# Substitutions in a minibinder against bacteriohemerythrin

The target is bacteriohemerythrin from Methylococcales, a member of a family of helical proteins that bind oxygen at a di-iron center.

Target sequence: MSLMTWTIEQHGTNVSFADTEHQKVFHNLNILYDLRMEGAGTPEITEQLNVLLAIVADHFSHEETEMRVKKFIDYERHKIEHDELINTCTAMEIKIKAGELELTERICQLIKSWFESHIPEYDRAYSEALNG

The site is a mostly helical surface with a nonpolar middle and charged ends. The 90-residue minibinder meets it with helices 1 and 3.

Starting binder: SNEEKFKELANFALLIIELIKKYRELQKRLGGKVPETDEEKRIVEQGEEMIEEIKNVKNPTDEYVRRARRIAMKMLQLVLKAMDELKELQ

Co-folded model of the target and the binder:
Amino acid sequence: MSLMTWTIEQHGTNVSFADTEHQKVFHNLNILYDLRMEGAGTPEITEQLNVLLAIVADHFSHEETEMRVKKFIDYERHKIEHDELINTCTAMEIKIKAGELELTERICQLIKSWFESHIPEYDRAYSEALNG
Amino acid sequence: SNEEKFKELANFALLIIELIKKYRELQKRLGGKVPETDEEKRIVEQGEEMIEEIKNVKNPTDEYVRRARRIAMKMLQLVLKAMDELKELQ
């Protein structure tokens, strides 16, 4: 059973690139979770976490660019949410690589919960602006 | 279910409170000064409230779970900050 299952009902934004990129994020979070549940070592966990963060950062940058170009009114609040997640996960990656923090199942569940609330609350809000 | 999601977040908060206590005790032993801001105190209190609600939560709303998730994220940020502050003393 996958940690994240993308569905149009729960996660669709009506913005094509966002739906595609969200699916890529979910896929890579699932890989990270599966590695943790299989007991993978720190090097494998660190490598996949780095891959995931690059994908997430690129995705956030793409959303932010489109929101800025289209002058979406809630862009600044949306970016704050992105920056907080990136900063938190970057700090975690550094500590996990150093052996100071373990990637736990609960941390994976927290990241899942973030995306499950962020997409319908923040991403759907940009649908009209980005499609306009 | 939302009950399961909330309980997972509250169990996370429980683990984080224990880590915060551990790091703060170590910082004091190393002679560090960690002034707790009002915001940090509020976040810890919210985590403690989540833990107390584990036994009573029934059919929480999506909004209730989203609020719990935000508190859990803030608590994770606090422990990461405490780890950095402890490392600077060593």

At the start, binder F12, M73, L76 and L80 cover a patch that includes target T88, M92, L110 and W114, while binder R69 lies against target S113 and W114. At one end, binder R66 and R70 pair with target E121. At the other, binder D84 and K87 pair with target K95 and E100.

All structures and outcomes here are computational estimates, not measurements. Each variant is made from and compared with the reference, the best design up to that point.

## L9H and M83Y

Together, L9H and M83Y are expected to hurt. On helix 1, L9 only grazes target L110 and S113, whereas histidine hydrogen-bonds to S113. On helix 3, tyrosine keeps methionine's contacts with target K95 and E100 and adds a hydrogen bond to E100. These gains do not explain the decline, and neither substitution is kept.

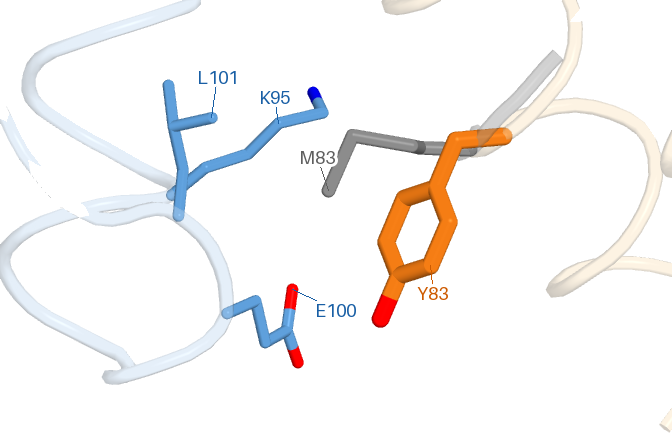
Binder M83Y is shown with the old side chain in gray, the new one in orange, and target K95, E100 and L101 in blue. Here and below, any dashes link polar atoms that lie close in one sampled model; a bond that most other predictions lack is treated as absent in the text.

## R69V

Predicted affinity is much higher with R69V. Valine keeps this helix 3 position against target S113 and W114, giving up arginine's hydrogen bond to target S117. A compact nonpolar group probably suits the tryptophan surface better than a long, charged chain that is costly to immobilize and strip of water. This variant becomes the reference.

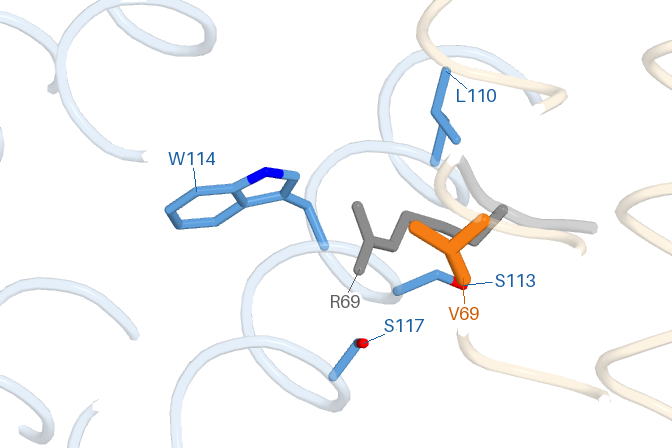
Binder R69V appears beside target L110, S113, W114 and S117.

## M73Q

M73Q is computed to be unfavorable. Methionine reaches from helix 3 to target T88, L110 and W114, and glutamine exchanges that packing for a hydrogen bond to the backbone of target E84. Binder L80 gains target A91, while binder L76 loses target M92. A polar amide seems poorly suited to this largely nonpolar spot, and M73 stays.

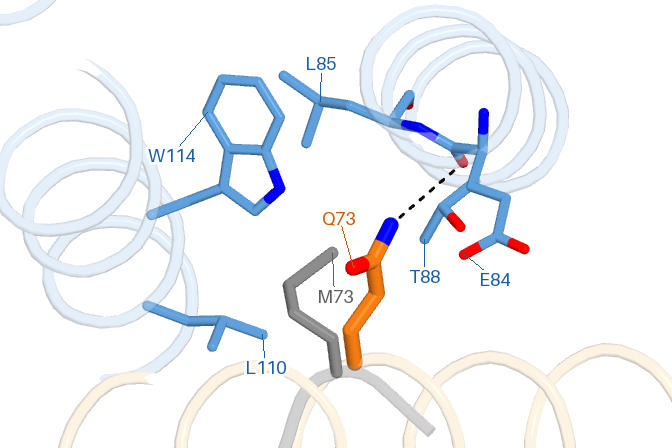
Target E84, L85, T88, L110 and W114 surround binder M73Q.

## F12Y and L76K

With F12Y and L76K, predicted binding is greatly reduced. In the reference, F12 on helix 1 rests on target R106 and L110, and L76 on helix 3 meets target T88, M92 and L110. The variant cannot be placed reliably, so its contacts are unknown. Burying lysine's charge is a plausible cause, though the tyrosine may contribute. Both are dropped.

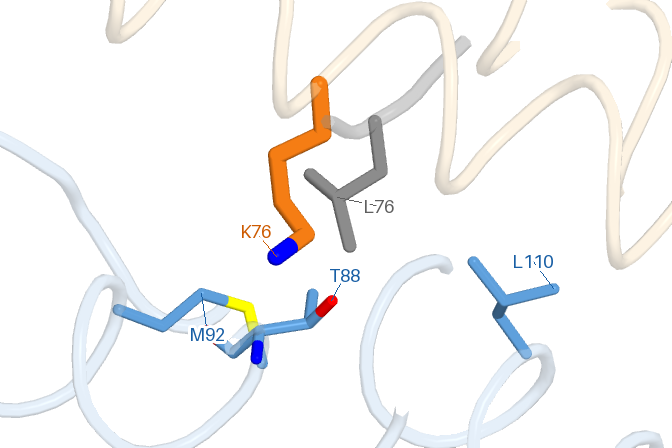
Binder L76K is overlaid on the earlier design's pose, near target T88, M92 and L110.

## L80F

L80F leaves predicted affinity about the same. The larger ring on helix 3 keeps leucine's contacts with target M92 and K95 and also reaches T88, A91 and L101. Binder K74 gains a salt bridge to target E84, but binder L76 loses target M92 and L110. The gains and losses may cancel, and the reference keeps leucine.

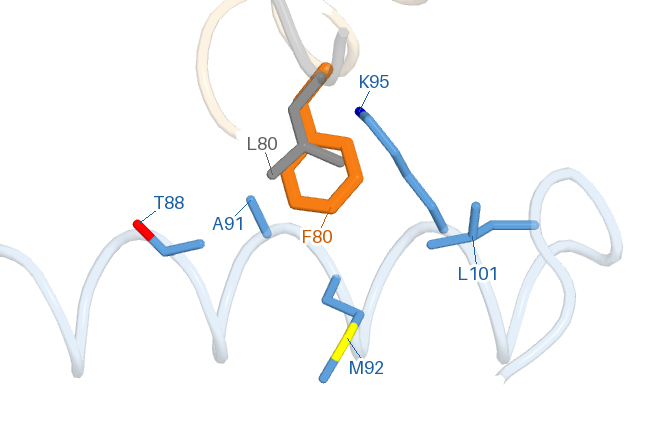
Binder L80F is drawn with target T88, A91, M92, K95 and L101.

## A72R and M83F

The helix 3 pair A72R and M83F is far inferior by the score. Beforehand, A72 just brushes target L110 and M83 lies along target K95 and E100. Afterward, no dependable binding arrangement emerges. There may be too little room for a charged arginine beside target L110, but its effect cannot be separated from phenylalanine's. The reference stands.

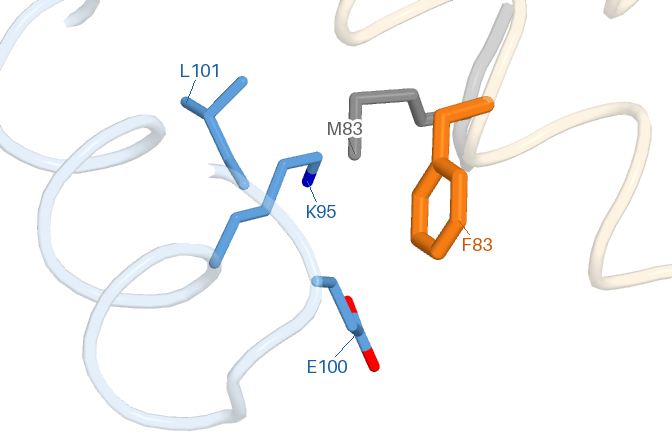
Binder M83F is superimposed on the earlier design's pose, with target K95, E100 and L101.

## M73L

Predicted binding is essentially unchanged by M73L. Leucine keeps target T88 but trades target L110 and W114 for E84 and L85. Binder Q77 gains a hydrogen bond to target E84, and binder L76 and L80 change contacts as they do with M73Q. Since leucine and glutamine both leave L110 and W114, polarity is the likelier reason for glutamine's penalty. Methionine is retained.

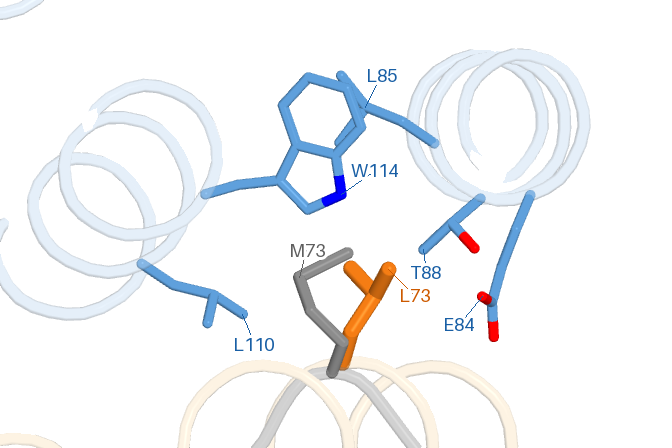
Binder M73L sits among target E84, L85, T88, L110 and W114.

## L14G and M83I

L14G with M83I is expected to help. On helix 1, L14 has no lasting contact with the target, and glycine only skims target R106. Isoleucine keeps methionine's partners, target K95 and E100. Elsewhere, binder A72 settles against target L110 and binder L80 gains target A91, while binder L76 loses target M92. This suggests a small reseating of the binder, which either substitution could cause. Both enter the reference.

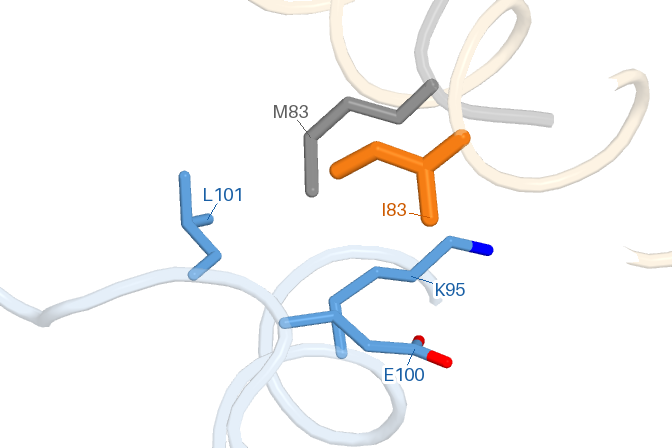
Binder M83I is shown next to target K95, E100 and L101.

## A10M

A10M is computed to be roughly neutral. Neither alanine nor methionine at this helix 1 position engages the target consistently, so the added nonpolar surface apparently has nothing to cover. Alanine stays.

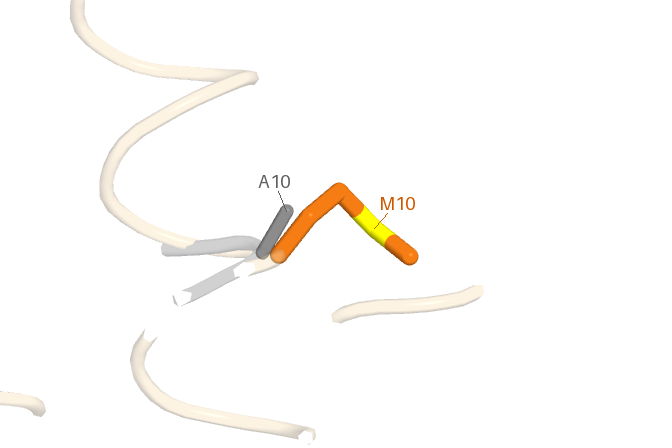
Binder A10M has no target residue near enough to be drawn.

## M73N and I83P

Predicted affinity is far lower with M73N and I83P. The short, polar asparagine only grazes target E84, T88 and L110, where methionine sits firmly on the latter two. Proline keeps target K95 but loses E100, and it may distort helix 3 because it lacks a backbone NH. Binder N11 gains a hydrogen bond to the backbone of target R106, evidently without compensating. Either substitution could be responsible, and neither is kept.

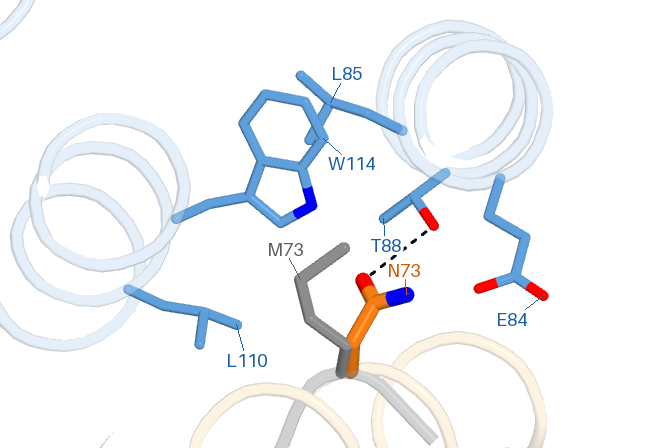
Binder M73N appears with target E84, L85, T88, L110 and W114.

## L15I and L80A

Combining L15I and L80A is expected to hurt greatly. On helix 1, isoleucine keeps target R106 but loses L110. On helix 3, L80 spans target T88, A91, M92 and K95, whereas alanine reaches only K95. Binder M73 and L76 pick up target L85 and I107, respectively, but the nonpolar coverage lost at the substituted positions probably matters more. Both leucines remain.

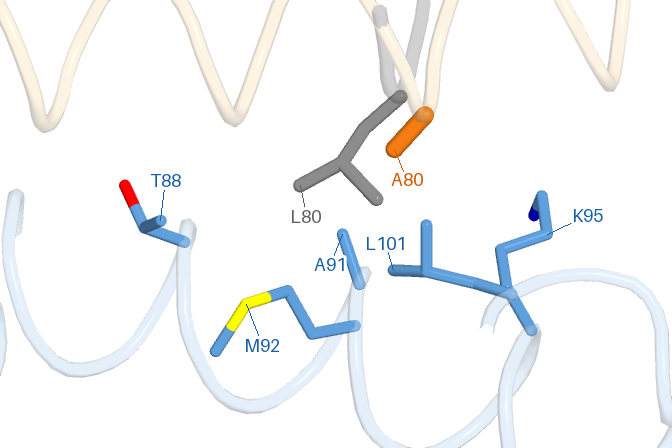
Target T88, A91, M92, K95 and L101 are drawn around binder L80A.

## V65T

V65T is about level with the reference by the score. Valine on helix 3 makes no persistent target contact, and threonine comes only within glancing distance of target S117. Its hydroxyl gains no hydrogen bond across the interface, and the substitution is not carried forward.

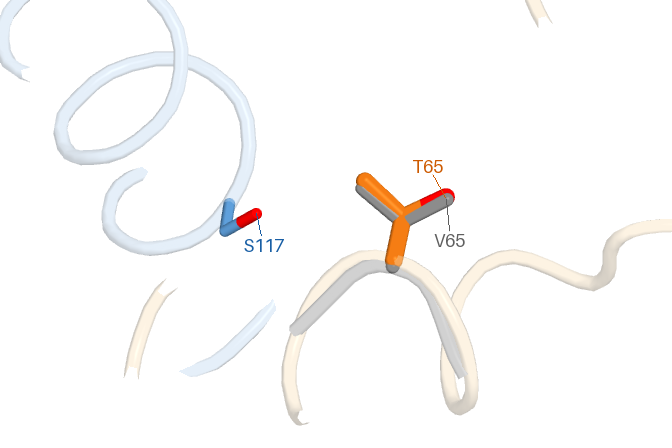
Binder V65T is shown near target S117.

## F12L

F12L improves predicted binding. Phenylalanine in the reference lies on target L110 and S113, while the smaller leucine makes only light contact with L110. Binder E8 now rests against target S113, so removing the ring may let this part of helix 1 settle more comfortably. The variant becomes the reference.

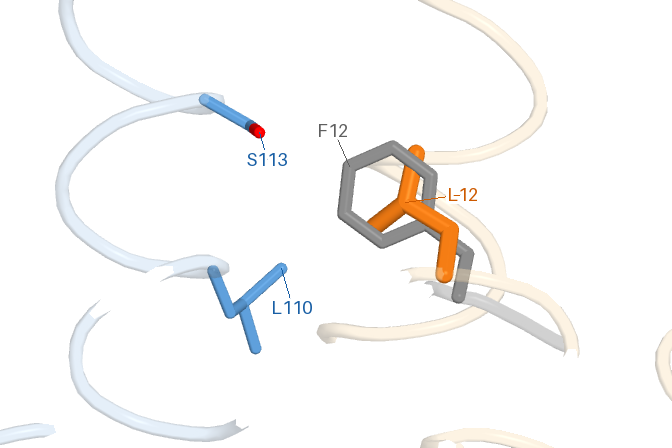
Binder F12L appears beside target L110 and S113.

## L12I and L76R

L12I with L76R is computed to be strongly unfavorable. The binder adopts a different pose, and position 12 loses its faint contact with target L110. Where L76 meets target T88, arginine instead hydrogen-bonds to target N50, lies against T90 and forms a salt bridge with E93. As in the L76K variant, the original site may not accommodate a charge here, although neither variant tests that alone. The pair is discarded.

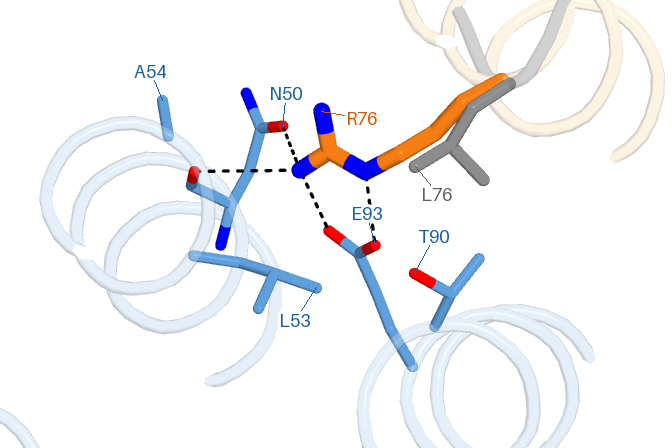
Binder L76R is shown with target N50, L53, A54, T90 and E93, with the old binder overlaid on the new pose.

## V69Q

V69Q sharply lowers predicted affinity. Glutamine still contacts target S113 and W114, but helix 1 changes partners: binder E8 loses its hydrogen bond and packing with target S113, binder N11 loses target Q109, and binder L12 gains target R106. Arginine and glutamine both fall far behind valine, which suggests a preference for a compact nonpolar side chain. Valine stays.

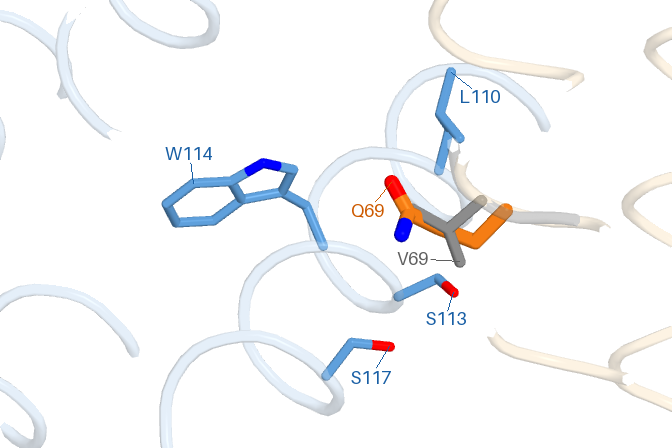
Binder V69Q is drawn with target L110, S113, W114 and S117.

## E4R

E4R is expected to make little difference. Glutamate and arginine alike only skim target Q10 from the start of helix 1, probably too peripheral a spot for the charge reversal to matter. The reference keeps glutamate.

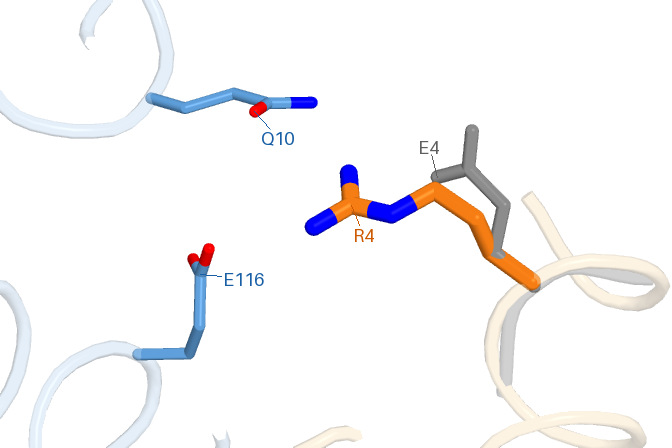
Binder E4R appears near target Q10 and E116.

## L15V and R66K

With L15V and R66K, predicted binding is about unchanged. Valine preserves leucine's contacts with target R106 and L110. On helix 3, lysine replaces arginine's packing against target S117 and E121, and its salt bridge to E121, with a hydrogen bond to target Y122. Binder N11 loses target Q109, but binder E8 forms a salt bridge with target K112, binder L12 meets target S113, and binder E18 hydrogen-bonds to target T104. These exchanges may balance, and neither substitution is adopted.

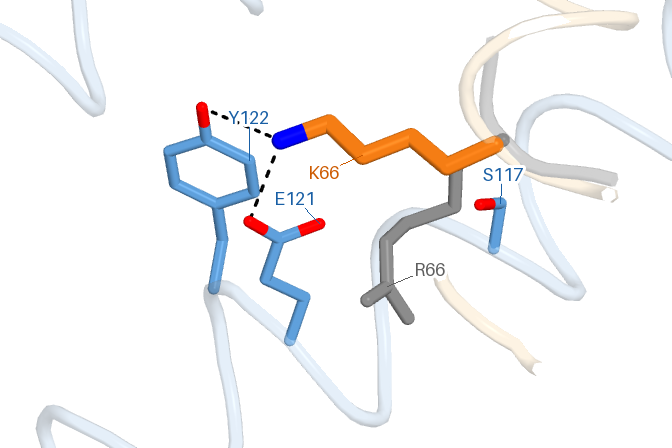
Binder R66K is shown with target S117, E121 and Y122.

## F12L, L14G, R69V and M83I together

The best design overall carries F12L, L14G, R69V and M83I. Its predicted affinity is far higher than the starting binder's, and its interface is modelled with confidence.

Final binder: SNEEKFKELANLAGLIIELIKKYRELQKRLGGKVPETDEEKRIVEQGEEMIEEIKNVKNPTDEYVRRAVRIAMKMLQLVLKAIDELKELQ

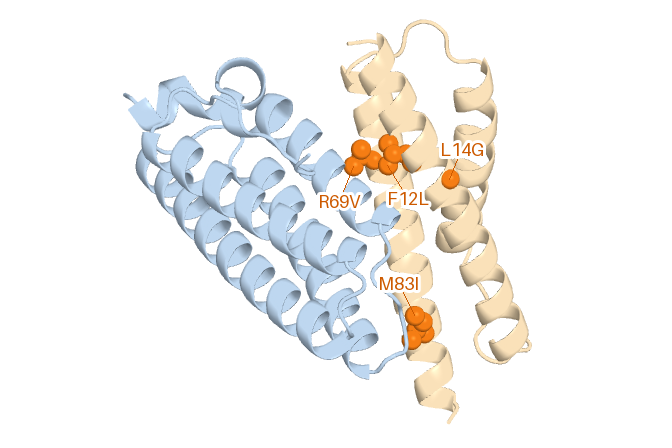
The whole final complex has the target in pale blue, the binder in pale orange, and side chains that differ from the start as orange spheres.

## What the predictions favor against this target

The predictions favor a nonpolar stripe on binder helix 3, where V69, A72, M73, L76 and L80 cover the target from W114 and L110 across to T88, A91 and M92. The clearest preference is for compact, nonpolar valine at binder position 69. Position 73 accepts methionine or leucine, and position 80 accepts leucine or phenylalanine. Isoleucine at 83 is favored in combination with glycine at 14.

Polar contacts border the stripe. Binder Q77 hydrogen-bonds to target E84 and T88, and binder R66, D84 and K87 form salt bridges with target E121, K95 and E100, respectively, though none is shown to be essential. On helix 1, binder E8 meets target S113, N11 meets target Q109, and L15 covers target R106 and L110. Leucine is preferred to phenylalanine at binder position 12, while the substitutions tried at 4, 10 and 65 matter little.

The predictions argue against long polar side chains at binder position 69 and glutamine at 73. Less certainly, because the evidence comes from paired substitutions, they also disfavor positive charge at 72 or 76, alanine at 80, and proline or an aromatic ring at 83. Added hydrogen bonds are not expected to make up for lost nonpolar fit in the middle of this site.